The target is a NADPH-dependent reductive aminase-like C-terminal domain-containing protein from Actinomycetes.

Target sequence: MIGTPSAFVFYSGSPAVVDDHRDVLAVPARIHYVGEDPGHAALYDAALLSGMYGMLAGVTHAFALLRAEDIDPTTFAPLLVDWITTTTGSAHDLAHRLTTGDYTTNVTSNLGMQAAGIPTFVDTAKSQGVDPRLLMPYFDLMAQRAASGKSQEDTAGLVDDLRQSG

Starting minibinder sequence: GQLEEAKKIMQEINKTDLGSPEAKELADKLMKLAEKIIEDNEDNMDEETKFILPEIMFVISVVLAKQ

Structure prediction before any mutation:
Amino acid sequence: MIGTPSAFVFYSGSPAVVDDHRDVLAVPARIHYVGEDPGHAALYDAALLSGMYGMLAGVTHAFALLRAEDIDPTTFAPLLVDWITTTTGSAHDLAHRLTTGDYTTNVTSNLGMQAAGIPTFVDTAKSQGVDPRLLMPYFDLMAQRAASGKSQEDTAGLVDDLRQSG
Amino acid sequence: GQLEEAKKIMQEINKTDLGSPEAKELADKLMKLAEKIIEDNEDNMDEETKFILPEIMFVISVVLAKQ
Repeated sequence: MIGTPSAFVFYSGSPAVVDDHRDVLAVPARIHYVGEDPGHAALYDAALLSGMYGMLAGVTHAFALLRAEDIDPTTFAPLLVDWITTTTGSAHDLAHRLTTGDYTTNVTSNLGMQAAGIPTFVDTAKSQGVDPRLLMPYFDLMAQRAASGKSQEDTAGLVDDLRQSG
Repeated sequence: GQLEEAKKIMQEINKTDLGSPEAKELADKLMKLAEKIIEDNEDNMDEETKFILPEIMFVISVVLAKQ
């Protein structure tokens, strides 16, 4: 994965081999050792790119909402970039909740609140002639978990719902 | 401070029926607080305020839509 937009190269394998070659492995890019499992390097790369494409889907939807209006997209872009950059910090809180299993303490906009907001986004897309397909799978997941008795939770629990039971 | 007060109001809204008069009253209070936060931080908003303020506005909009 050398030359990816993230400027990170992930690798996995034996710690002893990695430690012996760390200085050579580090030269072309920022390099992160991700463990002994040889499949983890590719997994980390796919996970980062999946996060990137999820974000780009949201960006695409946001600009589509404006397309029918006389709005300069170059004026909107800095606002959107600032918003997304600021809110990405929530990934740290999500990771902490996954580690502790605590989805309910100190939640400010819980899953029930967010699911209640879905009609506003769907109606706005309809008003602007926009197909909300890029967001609907996520909205459906939110609504399903909220209806399952978990409306007081943070959205972190959606990660658990994506896991196939088995 | 103002951010902690806003978080407490949002947590109280979580305990309400969003279509209720109680939720409306709390949303109105939260809106006045948001206006003050914006005014007090107009030129120098830190990262925490930048992060929470949009969440505040979202919660207000959801409650008002349920009225």

All structures and binding outcomes described here come from computational prediction, and none is measured.

Mutant 1 carries the binder replacements Asn14Trp and Val62Tyr, and it underperforms the starting design in silico. Asn14, in helix 1, hydrogen-bonds to target Asn110 and to the backbone of target Val107 and Thr108, while Val62, in helix 3, rests against target Met113 and Ala116. The mutant cannot be placed reliably on the target, so its contacts are unknown, but either aromatic ring may be too bulky. The starting sequence remains the working design.

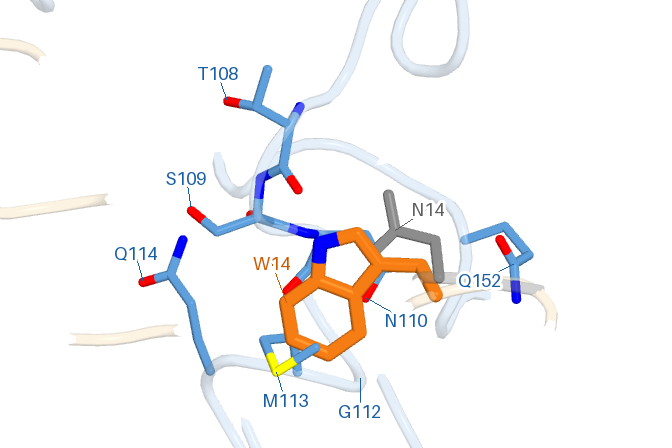
Asn14Trp overlaid on the earlier pose near target Thr108, Asn110 and Met113, with the old side chain gray, the new one orange and target residues blue. In every panel, a dashed line is a polar contact in that particular model; only those that persist from model to model count as bonds in the text.

With Gln11Ser and Phe51Thr, predicted binding is weaker and the binding mode becomes uncertain. Gln11, in helix 1, only grazes target Asn106 and Val107, whereas Phe51, in helix 3, covers target Thr86, Thr87 and Ser90. Losing the ring's broad surface is a plausible cost, although the two effects cannot be separated.

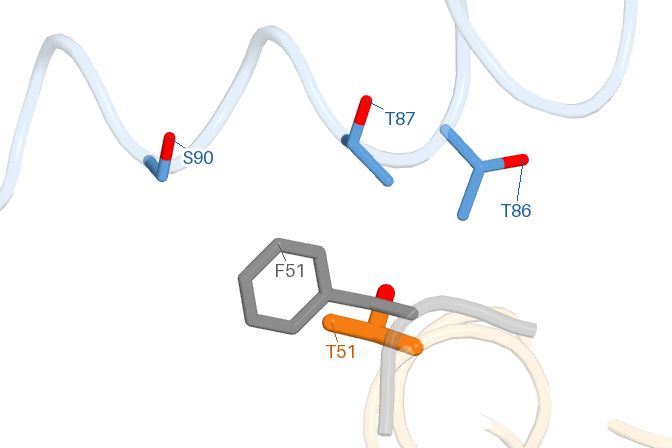
Phe51Thr beside target Thr86, Thr87 and Ser90.

Mutant 3 combines Leu18Phe with Val63Phe, and the predicted effect is negative. Leu18, in a binder loop, lies against target Met113, which Val63 of helix 3 just reaches. No dependable complex emerges, perhaps because two rings crowd the same methionine.

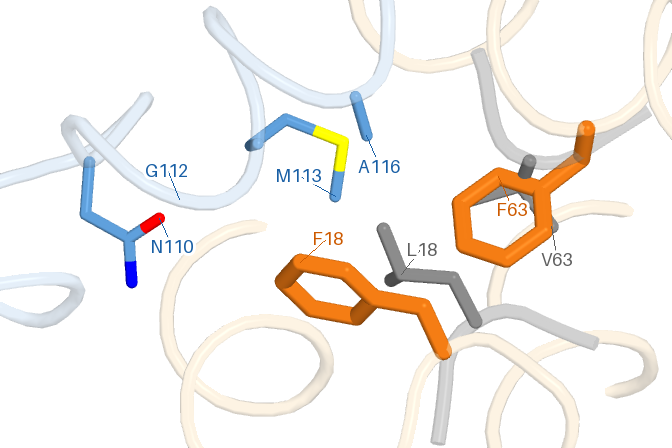
Leu18Phe and Val63Phe around target Met113 and Ala116.

Met10His together with Pro54Gln underperforms in silico. In the working design, Met10 of helix 1 packs against target Thr108 and Pro54 of helix 3 against target Trp83. Both replacements make a nonpolar contact more polar, which may explain why the model finds no convincing placement.

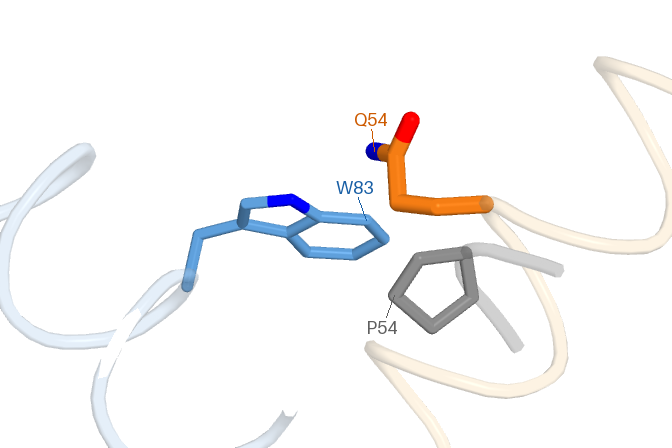
Pro54Gln next to target Trp83.

For Asn14Arg and Glu55His, predicted binding is weaker. Glu55, in helix 3, hydrogen-bonds to target Thr108 and Ser109, including the latter's backbone, so it holds the same target loop as Asn14. The mutant's orientation is unresolved. Changing the length and charge of both side chains probably disrupts this polar network.

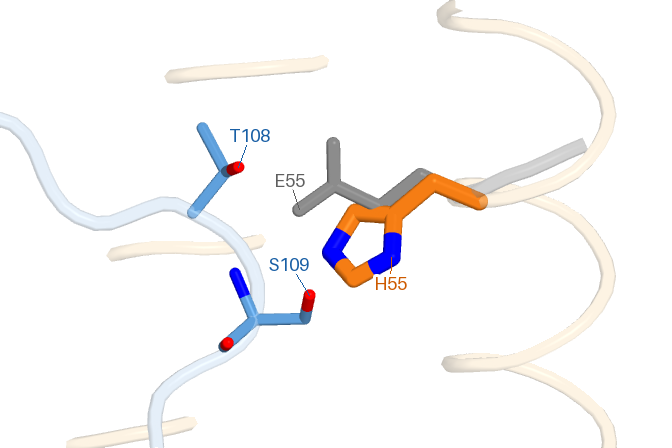
Glu55His overlaid on the earlier pose beside target Thr108 and Ser109.

Mutant 6, with Met10Leu, Val62Asn and Val63Leu, has a negative predicted effect and no trustworthy binding geometry. Both leucines preserve hydrophobic character, whereas Asn62 puts an amide where valine meets target Met113 and Ala116. That polarity is one possible cause among the three changes.

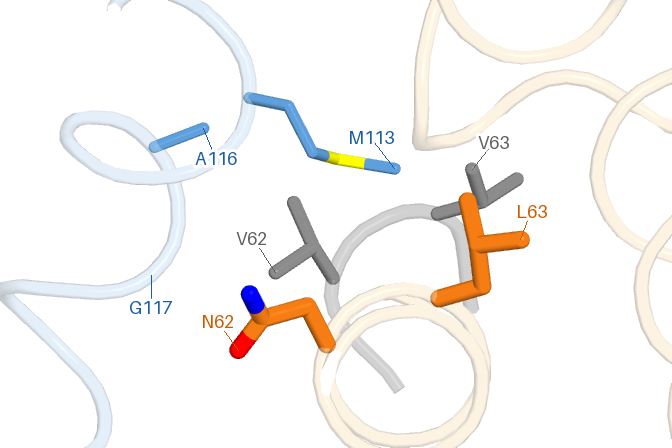
Val62Asn and Val63Leu near target Met113, Ala116 and Gly117.

Pairing Met10Phe with Phe51Ser gives weaker predicted binding, again without a reliable complex. A rigid ring replaces the flexible methionine at target Thr108, and serine is probably too small to span target Thr86, Thr87 and Ser90.

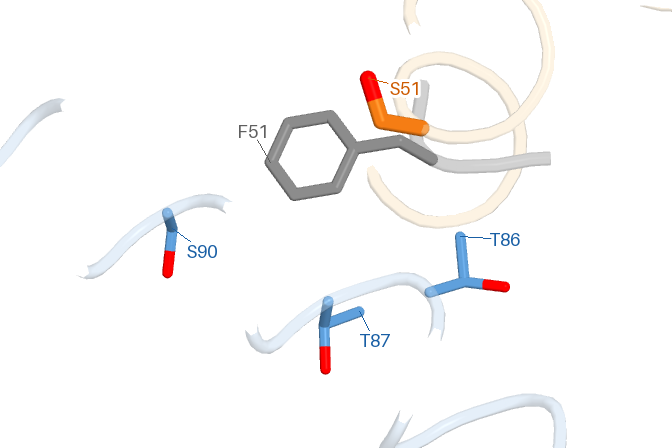
Phe51Ser facing target Thr86, Thr87 and Ser90.

Mutant 8 carries Met10Tyr and Phe51Asn and underperforms in silico. Its contacts cannot be assigned, but it repeats the previous pattern, adding bulk at target Thr108 and removing the ring from the target helix around Thr87. The polarity of that threonine and serine patch does not appear to guarantee a good fit for a small polar partner.

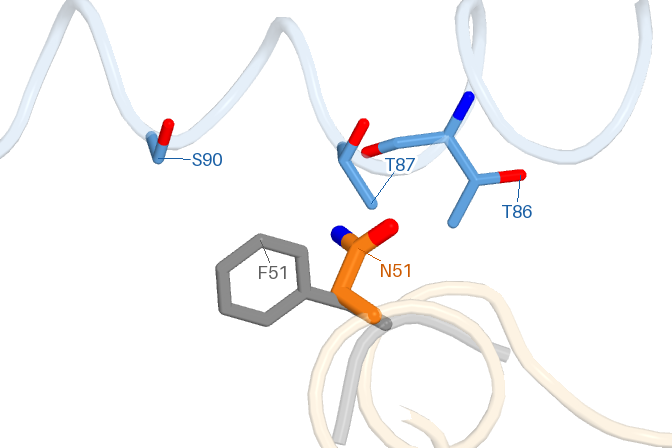
Phe51Asn overlaid on the earlier pose at target Thr86, Thr87 and Ser90.

The predicted effect of Glu55Met plus Val59Asn is negative, and the docking is uncertain. Methionine cannot reproduce the carboxylate's hydrogen bonds to target Thr108 and Ser109. Asparagine, meanwhile, makes polar a helix 3 position that packs against target Met113, so both sites plausibly lose their chemical match.

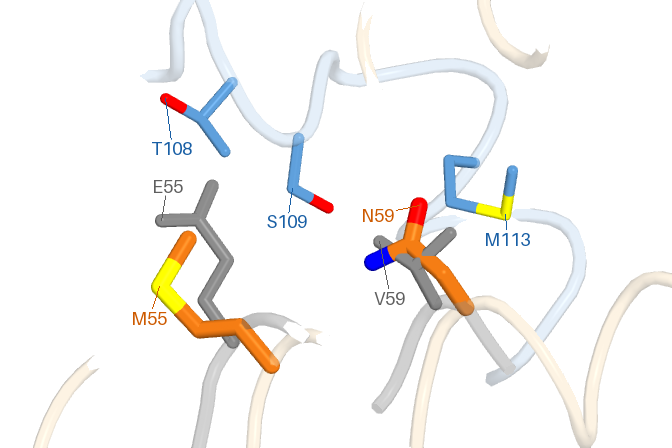
Glu55Met and Val59Asn with target Thr108, Ser109 and Met113.

Mutant 10, combining Gly19Ala and Pro54Ile, outperforms the working design in silico. Loop position 19 makes no lasting target contact with either residue. Proline at 54 reaches only target Trp83, while isoleucine also meets target Thr86 and Thr87, and binder Lys50 gains a salt bridge to target Asp82. Asn14 loses its hydrogen bond to target Asn110, and Glu55 loses its packing and backbone bond to target Ser109. Wider hydrophobic coverage, and perhaps a more regular helix without proline, may outweigh these losses. This mutant becomes the working design.

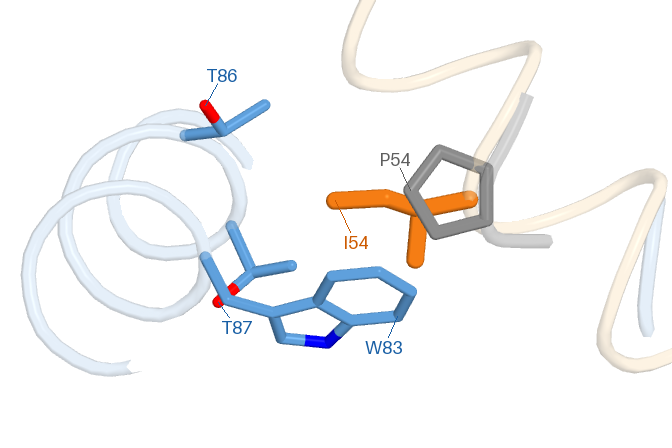
Pro54Ile against target Trp83, Thr86 and Thr87.

With Lys50Arg and Phe58Asn, both in helix 3, predicted binding is weaker. Arg50 keeps the salt bridge to target Asp82 and adds a hydrogen bond to target Thr86. However, Phe58 packs against target Met113, Gln114 and Phe121, whereas Asn58 only brushes target Ser109 and Gln114. Glu55 also loses its hydrogen bond to target Ser109. The new polar bond, and a new contact between Val62 and target Gly117, apparently do not compensate.

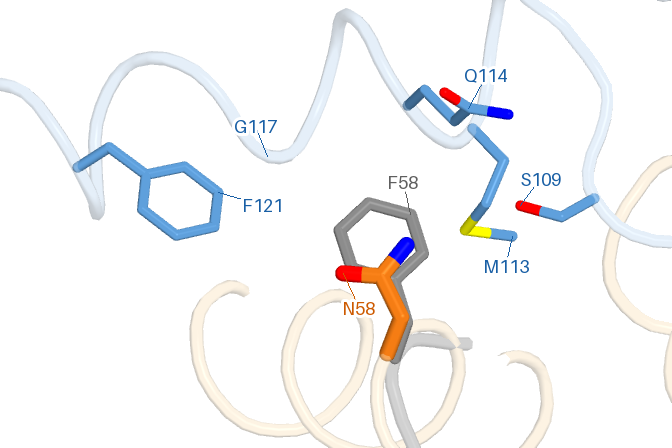
Phe58Asn among target Ser109, Met113, Gln114 and Phe121.

Mutant 12 pairs Phe51Tyr with Val62Lys, and the predicted effect is strongly negative, with no credible arrangement of the complex. Tyrosine retains a ring for target Thr86, Thr87 and Ser90. Lysine is the more drastic change, bringing a charge to the nonpolar contact with target Met113 and Ala116, and is therefore the likelier cause.

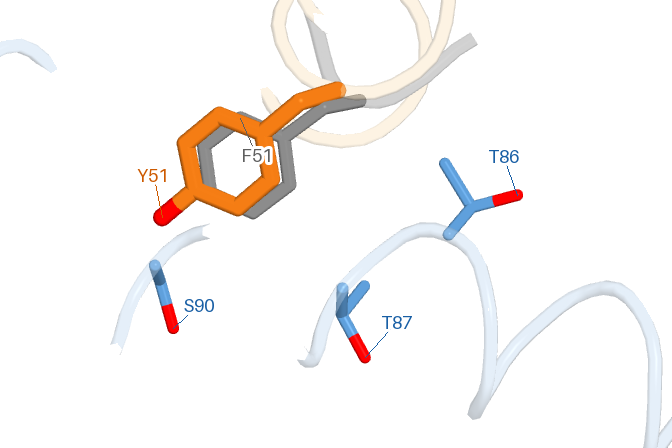
Phe51Tyr alongside target Thr86, Thr87 and Ser90.

Asn14Leu with Phe51Ala underperforms in silico. Leu14 packs against target Thr108, Asn110 and Met113 but gives up the hydrogen bonds to the target loop's backbone. Ala51 keeps only a marginal contact with target Thr86, out of the three residues that phenylalanine covers. Gln11 and Glu55 gain contacts on the target loop, while Val59 leaves target Met113. Either the missing hydrogen bonds or the missing ring could account for the result.

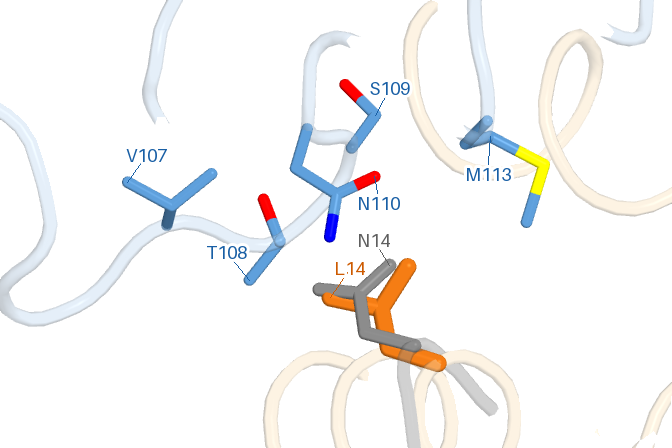
Asn14Leu near target Val107, Thr108, Asn110 and Met113.

For Gln11Met and Met57Lys, predicted binding is stronger. Met11 packs against target Asn106, which glutamine hardly reaches. In helix 3, Met57 has no consistent target contact, but Lys57 lies against target Trp83, where its long aliphatic stem and positive charge could both suit the indole ring. Glu55 loses its hydrogen bond to target Ser109. Either new contact may supply the gain, and both replacements enter the working design.

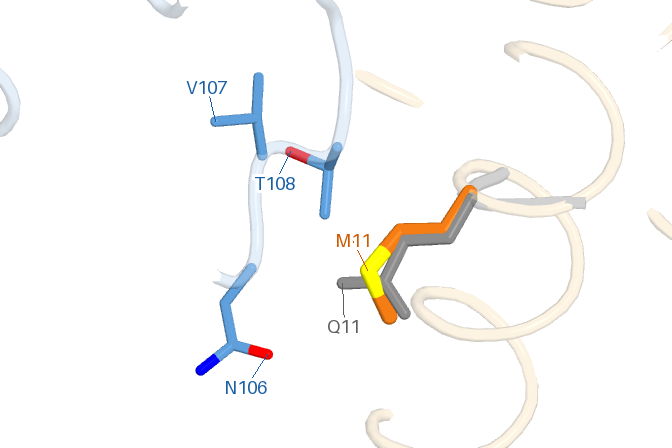
Gln11Met beside target Asn106, Val107 and Thr108.

Mutant 15 carries Phe51Tyr, Ile60Thr and Ala65Ser, all in helix 3, and its predicted effect is positive. Tyr51 covers target Thr86, Thr87 and Ser90 just as phenylalanine does. Position 60 stays off the interface, and position 65 still only skims target Thr120. The one new interaction is a hydrogen bond from binder Lys66 to the backbone of target Ala116, so any benefit from the replacements may be indirect. All three are kept. The tolerance of tyrosine here points further to Lys62 as the problem in mutant 12.

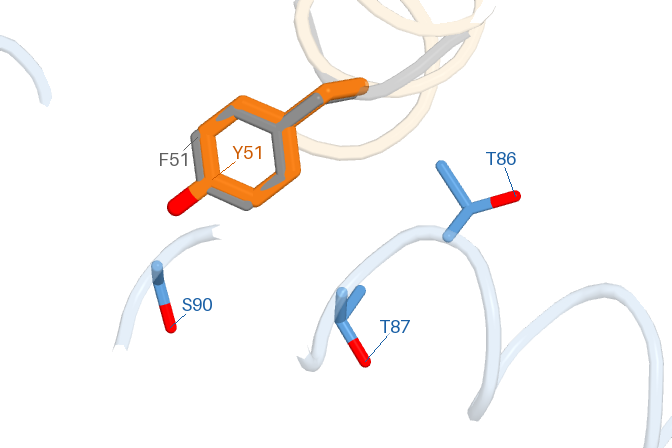
Phe51Tyr at the patch formed by target Thr86, Thr87 and Ser90.

Combining Asn14Leu and Phe58Met weakens predicted binding. Leu14 again trades hydrogen bonding, here to the backbone of target Val107, for packing on target Thr108, Asn110 and Met113. Met58 retains target Gln114 but loses the ring's contacts with target Met113 and Phe121. Lys50 gains packing on target Thr86, and Met11 loses target Asn106. Hydrophobicity alone seems insufficient in this pair of positions.

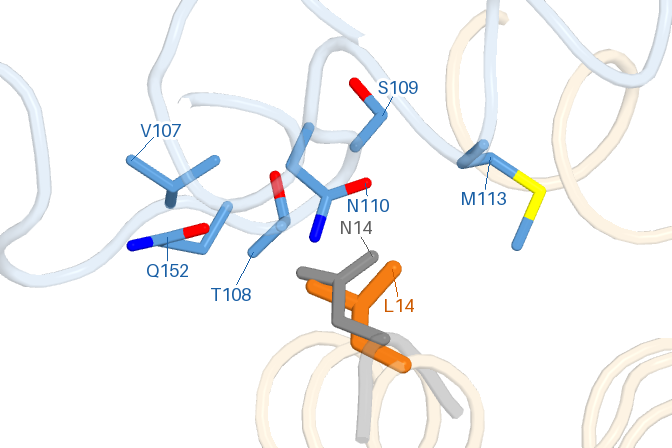
Asn14Leu alongside target Val107, Thr108, Asn110 and Met113.

Mutant 17, with Ile13Ala and Ala34Gly, outperforms the working design in silico. Position 13, in helix 1, has only a glancing contact with target Met113 before and after, and position 34, in helix 2, makes no steady contact. Elsewhere, Asn14 gains a hydrogen bond to the backbone of target Asn110, and Val63 now packs against target Met113. Smaller side chains may let the helices settle differently, though direct contacts do not explain the gain. Both replacements are carried forward.

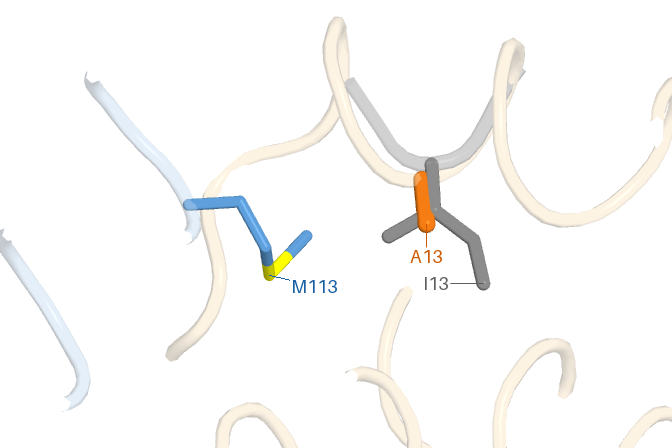
Ile13Ala near target Met113.

The predicted effect of Ala13Ser, Phe58Val and Lys66Met is negative. Ser13 remains peripheral to target Met113. Val58 scarcely reaches target Ser109 and Gln114, whereas phenylalanine packs against target Gln114 and Phe121. Met66, near the end of helix 3, loses the lysine's hydrogen bond and most of its packing at target Ala116. New contacts from Glu55 and Val59 to target Ser109 apparently cannot offset these losses.

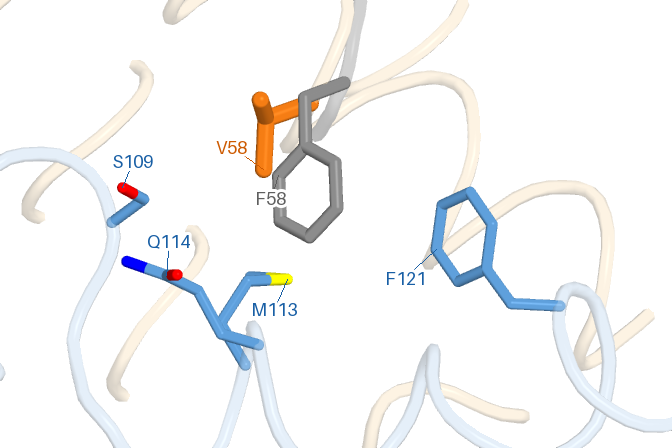
Phe58Val among target Ser109, Met113, Gln114 and Phe121.

With Lys7His and Ile54Tyr, predicted binding is much weaker. His7, in helix 1, packs against target Thr108 as lysine does. Tyr54 keeps target Trp83 and Thr86 and hydrogen-bonds to target Asp82, but loses target Thr87, while Phe58 gains a contact with target Ser109. The ring may fit less well than isoleucine, but these modest contact changes do not account for so large a drop.

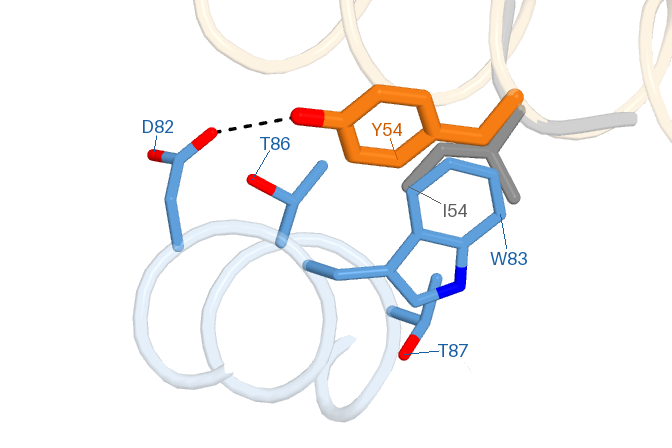
Ile54Tyr with target Asp82, Trp83, Thr86 and Thr87.

The best design is mutant 17, which greatly outperforms the starting design in silico and has a confidently modelled interface. It accumulates Gln11Met, Ile13Ala, Gly19Ala, Ala34Gly, Phe51Tyr, Pro54Ile, Met57Lys, Ile60Thr and Ala65Ser.

Final sequence: GQLEEAKKIMMEANKTDLASPEAKELADKLMKLGEKIIEDNEDNMDEETKYILIEIKFVTSVVLSKQ

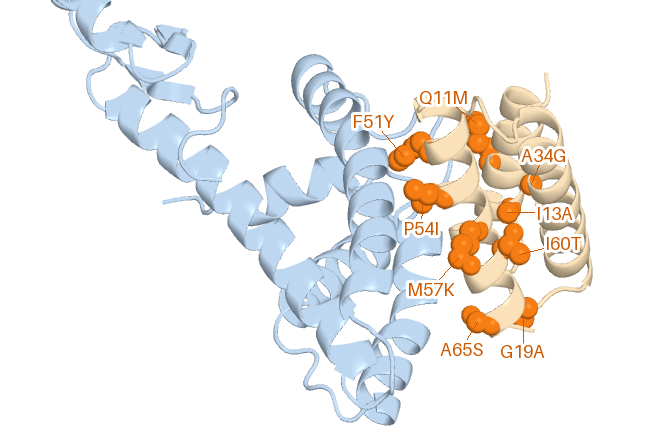
The final complex, with the target pale blue, the binder pale orange and side chains that differ from the start as orange spheres.

Every mutant contains several replacements, so preferences at single positions are inferences. Along the target helix from Trp83 to Ser90, the predictions favor an aromatic ring at binder position 51, a branched hydrophobic isoleucine at 54 and lysine at 57. Around target Met113 to Phe121, they favor phenylalanine at 58, aliphatic residues at 18, 59, 62 and 63, and Lys66 reaching the target backbone. At the target loop from Asn106 to Asn110, they favor hydrogen bonds from Asn14 and Glu55, with flexible packing from Lys7, Met10 and Met11.

The predictions disfavor small side chains at binder position 51, nonaromatic ones at 58, glutamine or tyrosine at 54, and polar, charged or bulky residues at 62. They also argue against replacing Asn14 or Glu55, or placing rings at 10, 18 and 63. Extra hydrogen bonds do not appear to make up for lost packing on the target's helices.